The starting design is a nanobody modelled against YadL, an uncharacterized fimbrial-like protein from Escherichia coli. It sits with its CDR3 loop along a target strand and its CDR2 loop on a neighbouring patch. Every structure and outcome here is computed by prediction, and none is measured in an assay.

Target sequence: ATDSIGLTVITTVEMGTCTATLVNDSDQDISVVDFGDVYISEINAKTKVKTFKLKFKDCAGIPNKKAQIKLTKRATCEGTANDGAGFANGSTAADKASAVAVEVWSTVTPATGSATQFSCVTPASQEVTISTAANAVVYYPMSARLVVEKNKTVNNVTAGKFSAPATFTVTYN

Starting design: EVQLLESGGGEVQPGGSLRLSCAASGFTFSGYAMSWYRQAPGKQREWVSTIDSFGFTYYAESVKGRFTISRDNAKNTLYLQMSSLRAEDTAVYYCAKHGDRNYFIGDPGAVDYWGQGTLVTVKP

Predicted complex (target, then binder):
């Protein structure tokens, strides 16, 4: 079975043999991870982090109790050659922010040099164990972090709108 | 080795209060979701409450408003403050540690490690 879940800086969800949704830390359904207003200094310091979770419930008919989670871009990857692991600004607003990207991590704390990043340029599946027990809920915590775009500096950053659309795809086995 | 040691159980009259503690060792306590489960005689182990690594809390409907889960990451200790206790709360209460990538609510078979339990008896 195949299931897809949207995330923000954007999301699309595809249902399979679980009910899979994106939730904030308070277990509320979301379709956008909202950073709110963000200072350029926070982007430069990599201190603007938002946590969120995939929530799986009502799972049935999954013999190996595994889900494969993949995040793919709907706009471009960061960097002048579109070759970075972060997701670039895909806003069409006239006042869109420059030189900002968002990293997405399969951990609640972004990890420098870790294999736990959902890479934009080289998408790969992350595996999670789910439960088919009655009324069980499984949470898969993740994080997103705003950063200065690959091969740019803080002096290139401009204020404005930011939106990085991407699609979570969930496949069960 | 992971160790979870519950304490604070005992007898109490209906409407009373107890505070359970679970001393944890053998892992980085702050990085994991932790839960309380309970098992009444002759019944399956049931989920009571979960607190995740960010401090957000979840409660079974039967205990919501009466029980408060908390954690002290500096002391590696999980707590359950129980109030307005009822006879149906009589059970052995277990501390449970979840795994590192994801956590489960309502599936005792997915719990990584269990404590030995502490008995709570609410007199009829």
């Amino acid at each position: 079975a195949t299931d897809s879940i949207g995330l923000t800086v954007i999301t699309t969800v595809e249902m399979g043999t679980c009910t899979a949704t994106l939730v904030n830390d308070s277990d509320q359904d979301i379709s956008v991870v909202d950073f709110g207003d963000v200072y350029i200094s926070e982007i430069n310091a990599k201190t603007k982090v938002k946590t969120f979770k995939l929530k799986f419930k009502d799972c049935a008919g999954i013999p190996n109790k595994k889900a494969q989670i993949k995040l793919t871009k709907r706009a471009t990857c960061e960097g002048t050659a579109n070759d970075g692991a972060g997701f670039a600004n895909g806003s069409t607003a006239a006042d869109k922010a420059s030189a900002v990207a968002v990293e997405v991590w399969s951990t609640v704390t972004p990890a420098t040099g870790s294999a736990t990043q959902f890479s934009c340029v080289t998408p790969a599946s992350q595996e999670v164990t789910i439960s088919t027990a009655a009324n069980a809920v499984v949470y898969y915590p993740m994080s997103a972090r705003l950063v200065v775009e690959k091969n740019k500096t803080v002096n290139n950053v401009t204020a404005g709108k930011f939106s990085a659309p991407a699609t979570f795809t969930v496949t069960y086995n | 080795e992971v160790q979870l040691l519950e304490s604070g159980g005992g007898e109490v009259q209906p409407g009373g209060s107890l505070r359970l503690s679970c001393a944890a060792s053998g892992f980085t306590f702050s990085g994991y979701a932790m839960s309380w489960y309970r098992q009444a005689p002759g019944k399956q182990r049931e989920w009571v409450s979960t607190i995740d690594s960010f401090g957000f809390t979840y409660y079974a409907e039967s205990v919501k408003g009466r029980f408060t889960i908390s954690r002290d990451n500096a002391k590696n200790t999980l707590y359950l403050q129980m109030s307005s206790l009822r006879a149906e709360d009589t059970a052995v209460y277990y501390c449970a540690k979840h795994g590192d990538r994801n956590y489960f609510i309502g599936d005792p078979g997915a719990v990584d490690y269990w404590g030995q339990g502490t008995l709570v008896t609410v007199k009829p």

Numbering is sequential along each chain, not by an antibody scheme. In CDR3, Tyr103 and Ile105 pair backbone to backbone with target Tyr139 and Val137. Around them, binder Arg101, Asn102 and Asp107 make hydrogen bonds, and Phe104 covers target Thr129, Ile130, Ser131 and Val138. In CDR2, Asp52 forms a salt bridge and Tyr58 a hydrogen bond with target Lys53, while binder Phe54 and Phe56 add packing.

What happens when the first step makes R101P, Y103F and I105E?

The result is predicted to bind far worse than the start, which remains the running best. No reliable pose emerges, so the new contacts are unknown. Glutamate may be a poor substitute for the nonpolar Ile105 against target Tyr139, but this step cannot separate the three changes.

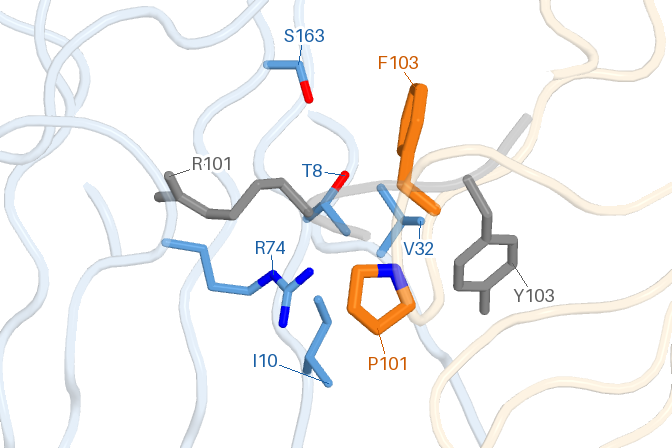
Y103F and R101P near target Thr8, Ile10, Val32 and Arg74, with old side chains gray, new ones orange and target residues blue. In every panel, a dashed line is a polar contact in that particular model; the text counts only contacts that most of the models share.

How does N102Y fare on its own?

It is predicted to be advantageous and gives a new running best. Asn102 lies against target Val128, Val138 and Tyr140 and hydrogen-bonds to the backbone of Thr129. Tyrosine keeps that packing, extends it to Thr129 and bonds to that residue's side chain. The ring probably covers this largely nonpolar patch more fully while still offering a polar group.

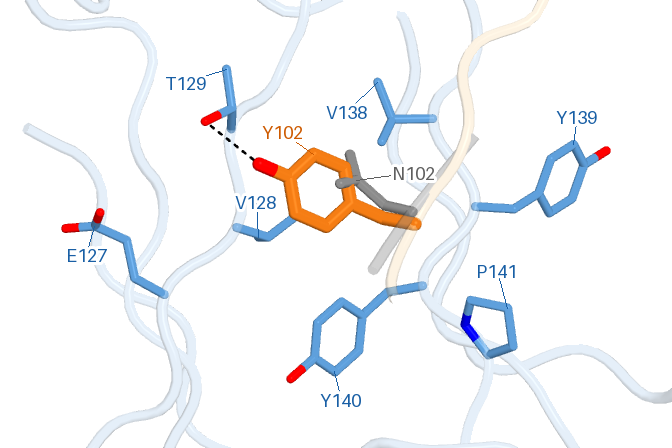
N102Y among target Val128, Thr129, Val138 and Tyr140.

With Tyr102 in place, what do R101K, Y103F and F104T do?

The trio is superior by the score and is carried forward. Arg101 hydrogen-bonds to target Ser106, Gln126 and Tyr140, whereas lysine reaches Ser106, Thr116 and the Ser114 backbone. Binder Phe103 preserves the backbone pairing and the packing against target Tyr139 and Pro141, so the hydroxyl looks dispensable. Thr104 touches only target Val138, giving up most of phenylalanine's footprint. No single change can take the credit.

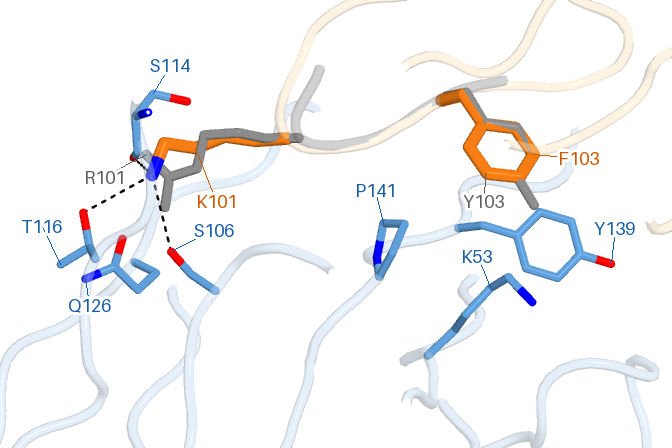
R101K and Y103F with target Ser106, Thr116, Gln126, Tyr139 and Pro141.

What comes of D107Y?

It is predicted to be severely damaging and is dropped. Asp107 hydrogen-bonds to target Ser131 and nestles against Ser131 and Ala133, while the tyrosine variant cannot be placed with confidence. This target loop seems to suit a short, charged hydrogen-bond acceptor better than a bulky ring.

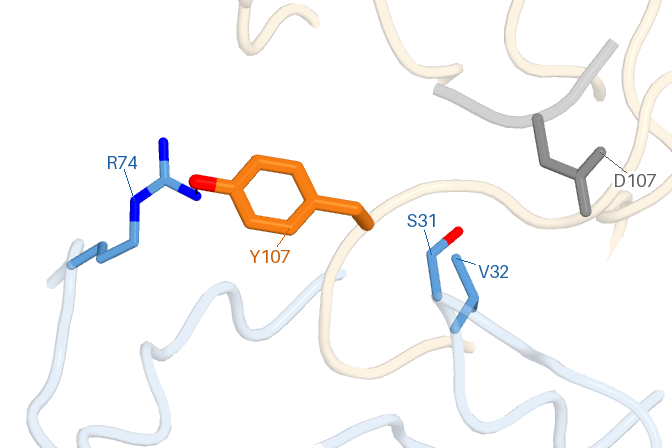
D107Y with target Ser31, Val32 and Arg74.

How about F54L, D100G and I105L together?

This design is predicted to bind better and becomes the running best. Leu54 retains phenylalanine's contacts with target Thr51 and Val108 but not those with Asp25 and Lys53. Gly100 gives up aspartate's hydrogen bond to target Ser114, and binder Lys101 switches from that serine to target Gln126. Leu105 repeats isoleucine's contacts with target Val137 and Tyr139. The contacts alone do not explain the gain.

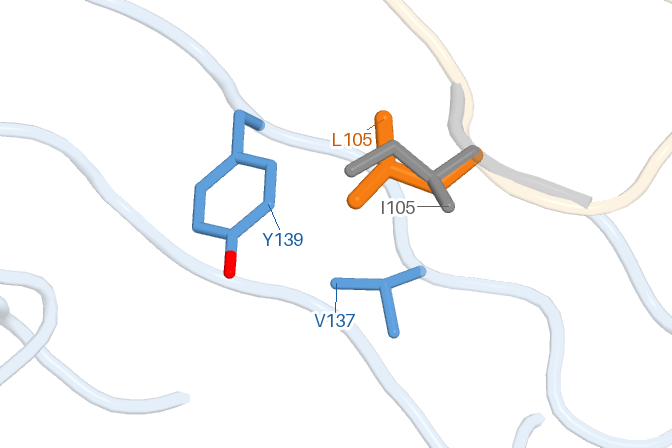
I105L beside target Val137 and Tyr139.

What follows from K101H, T104V and L105E?

The combination is far inferior by the score and is discarded. His101 trades lysine's bonds to target Ser106, Thr116 and Gln126 for bonds to Tyr140 and the Ser106 backbone. Val104 still meets target Val138, and Glu105 keeps leucine's contacts, although binder Phe103 leaves target Pro141. One plausible cost is pressing a carboxylate, which prefers water, against the ring of target Tyr139.

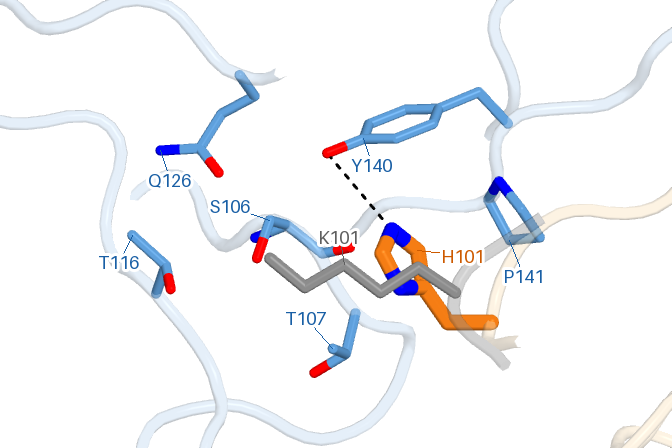
K101H with target Ser106, Thr107, Thr116, Gln126 and Tyr140.

What if K101R, Y102N and F103Y restore three starting residues?

Predicted binding is slightly worse, so the running best stands. Arg101 bonds to the backbones of target Ser106 and Pro141 in place of lysine's side-chain partners. Asn102 loses the packing against target Thr129, and target Lys53 loses both its contact with binder residue 103 and its salt bridge to binder Asp52. The direction agrees with the earlier preference for Tyr102, though other changes accompany it here.

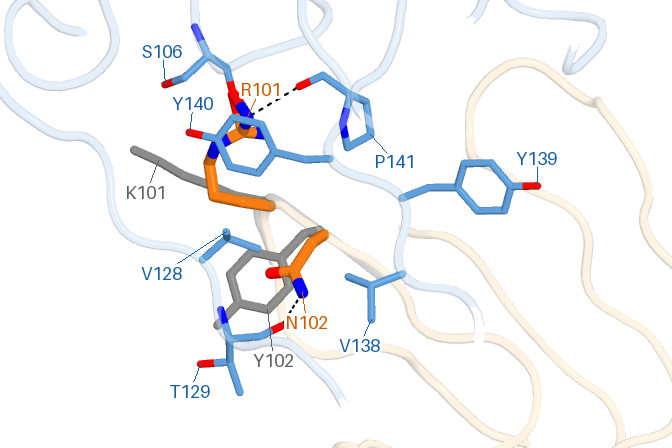
Y102N and K101R near target Ser106, Val128, Thr129, Tyr140 and Pro141.

Where do G31D, K101H and L105V lead?

They are predicted to be tolerated, but bring no gain and are not kept. Binder residue 31, in CDR1, has no lasting target contact as either glycine or aspartate. His101 replaces lysine's bonds with one to the backbone of target Ser106 and leans on Tyr140. Val105 keeps the backbone pairing and packs against target Val137 and Tyr139. Histidine and the loss of contact between binder Phe103 and target Pro141 both recur here without evident harm, which points to L105E or T104V as the trouble two steps earlier.

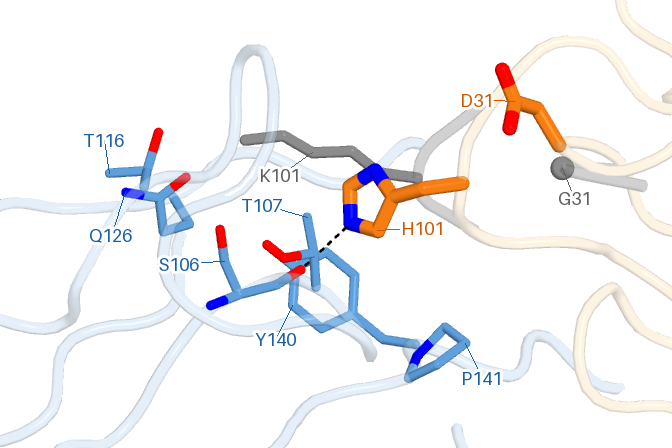
K101H and G31D, with target Ser106, Thr116, Gln126 and Tyr140.

What does L54F do alone?

The change is predicted to be damaging, and leucine stays. Both side chains rest on target Thr51 and Val108, but with phenylalanine, binder Tyr58 and Phe103 lose their contacts with target Lys53. The larger ring may shift how the neighbouring residues sit.

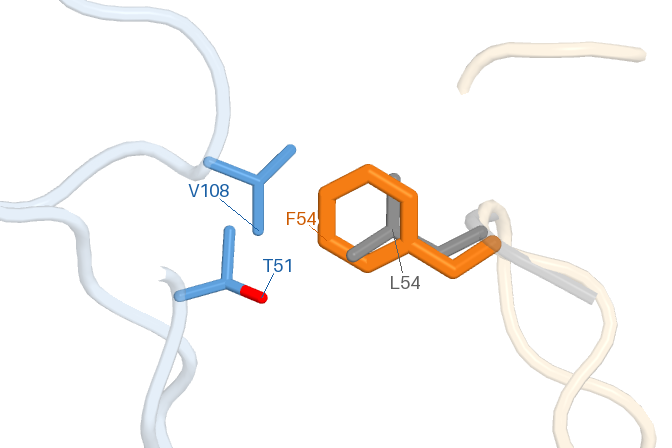
L54F against target Thr51 and Val108.

And if L54F comes with Y102N and L105E?

That design is predicted to bind far worse and is set aside. Its pose is too uncertain to read. L54F and Y102N each install a residue disfavoured in a single-change comparison, and L105E again puts a charge where leucine meets target Tyr139, so all three may contribute.

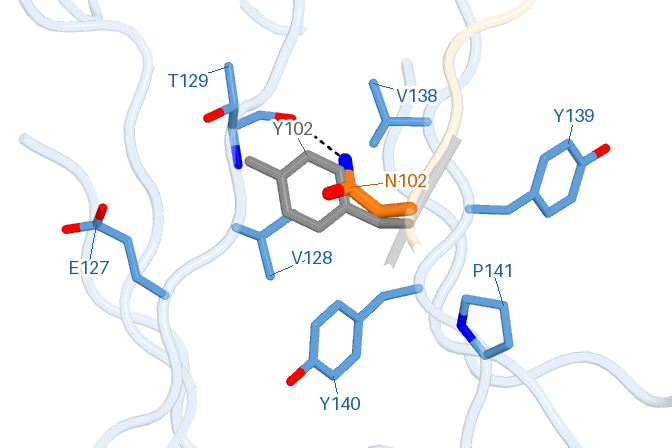
Y102N with target Val128, Thr129, Val138 and Tyr140.

What is the effect of T104A?

Alanine is inferior by the score, so threonine remains. Thr104 sits against target Val138, whereas alanine only grazes Val137 and Val138. Binder Leu54 also loses target Val108, and binder Phe103 loses target Lys53 and Pro141. A lone methyl group is probably too small to support the loop here.

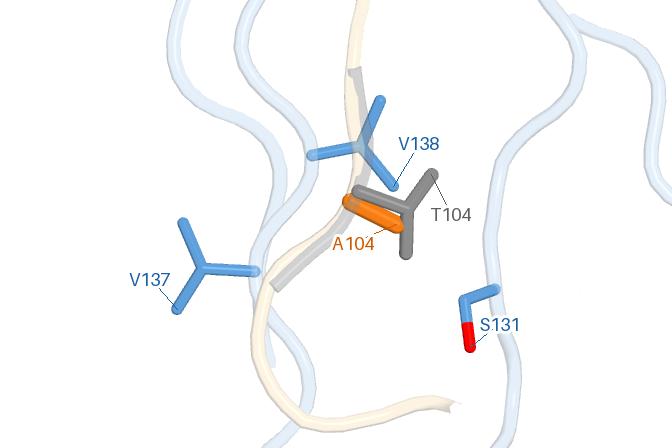
T104A near target Ser131, Val137 and Val138.

How do L54F, F56Y and T104F turn out?

Together they are predicted to be highly damaging, and none is kept. Phe54 meets the same partners as leucine. Tyr56 extends from target Asp25 to Ser26 and Asp27, and Phe104 spreads from target Val138 to Thr129, Ile130 and Ser131. Binder Tyr58 loses its bond to target Lys53. L54F may account for part of the decline, but the mostly expanded contacts do not explain its size.

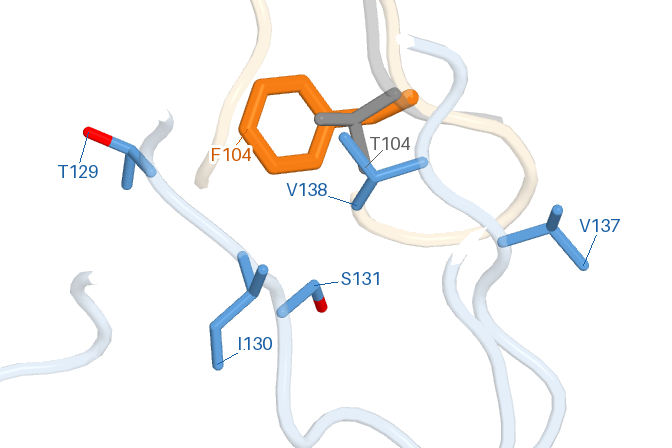
T104F with target Thr129, Ile130, Ser131 and Val138.

What about L54V?

Valine is predicted to be tolerated, about level with leucine, which stays. It keeps target Val108 and exchanges Thr51 for Asp25. The bond from binder Tyr58 to target Lys53 disappears here too, so that loss alone cannot explain phenylalanine's result. Position 54 seems to prefer a moderate aliphatic side chain to an aromatic one.

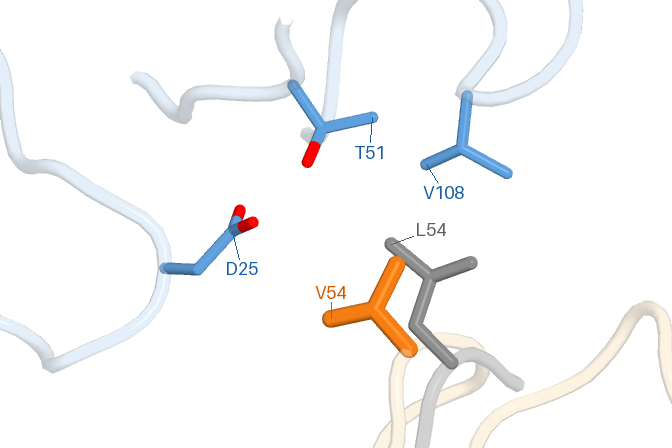
L54V beside target Asp25, Thr51 and Val108.

What happens with F56Y, H98G and K101P?

The design is about equal by the score, and the running best is unchanged. Tyr56 lies against target Asp25 as phenylalanine does, and binder residue 98 has no stable contact either way. Pro101 forfeits all of lysine's hydrogen bonds and merely brushes target Pro141, while binder Asp52 loses its salt bridge. These polar links may add little, or the other changes may compensate.

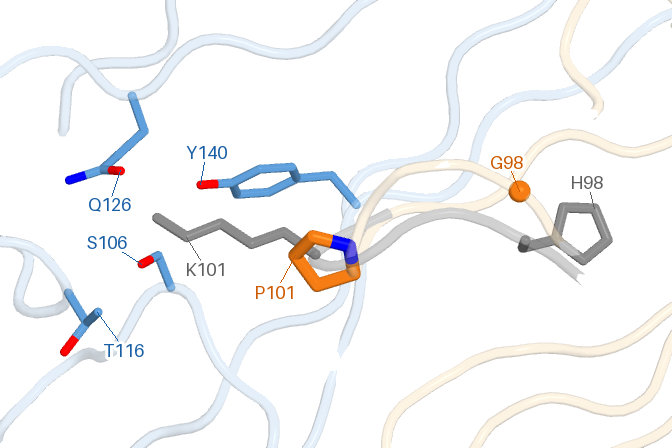
K101P and H98G with target Ser106, Thr116, Gln126 and Tyr140.

What do S53W, Y58V and T104M bring?

Predicted binding is far worse, and the changes are rejected. Beforehand, Ser53 just skims target Val108, Tyr58 engages target Lys53 and Tyr139, and Thr104 meets target Val138. Afterwards there is no trustworthy pose. Tryptophan may crowd the interface, and valine lacks tyrosine's reach and hydroxyl, but the cause is unresolved.

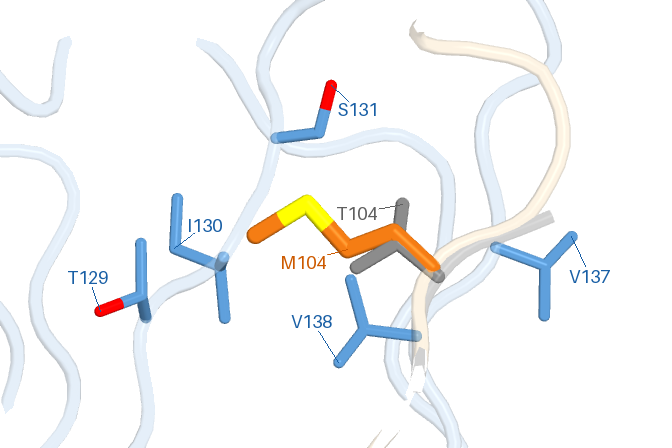
T104M with target Thr129, Ile130, Ser131 and Val138.

The overall best comes from the fifth step and carries F54L, D100G, R101K, N102Y, Y103F, F104T and I105L. It has a confidently modelled interface and is predicted to bind far better than the start.

Final design: EVQLLESGGGEVQPGGSLRLSCAASGFTFSGYAMSWYRQAPGKQREWVSTIDSLGFTYYAESVKGRFTISRDNAKNTLYLQMSSLRAEDTAVYYCAKHGGKYFTLGDPGAVDYWGQGTLVTVKP

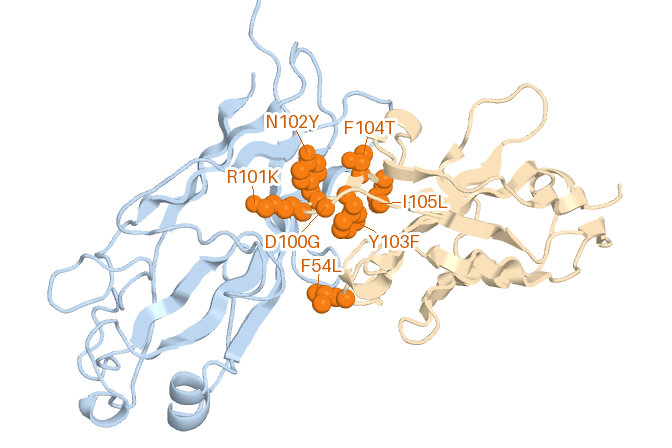
The whole final complex, with the target pale blue, the binder pale orange and side chains that differ from the start as orange spheres.

Against YadL, the predictions favour a CDR3 whose residues 103 and 105 pair with the backbones of target Tyr139 and Val137. They favour tyrosine at binder position 102, an aromatic ring at 103, threonine at 104, an aliphatic side chain at 105 and aspartate at 107 for target Ser131. Position 101 appears permissive. In CDR2, they favour leucine or valine at 54 against target Val108. The best design also keeps Phe56 against target Asp25, and Asp52 and Tyr58 around target Lys53, though none of these is tested alone.

The predictions argue against Phe54, Ala104 and Tyr107 in the binder, each damaging by itself. Glu105 also looks worth avoiding, since every design carrying it falls sharply, although always alongside other changes.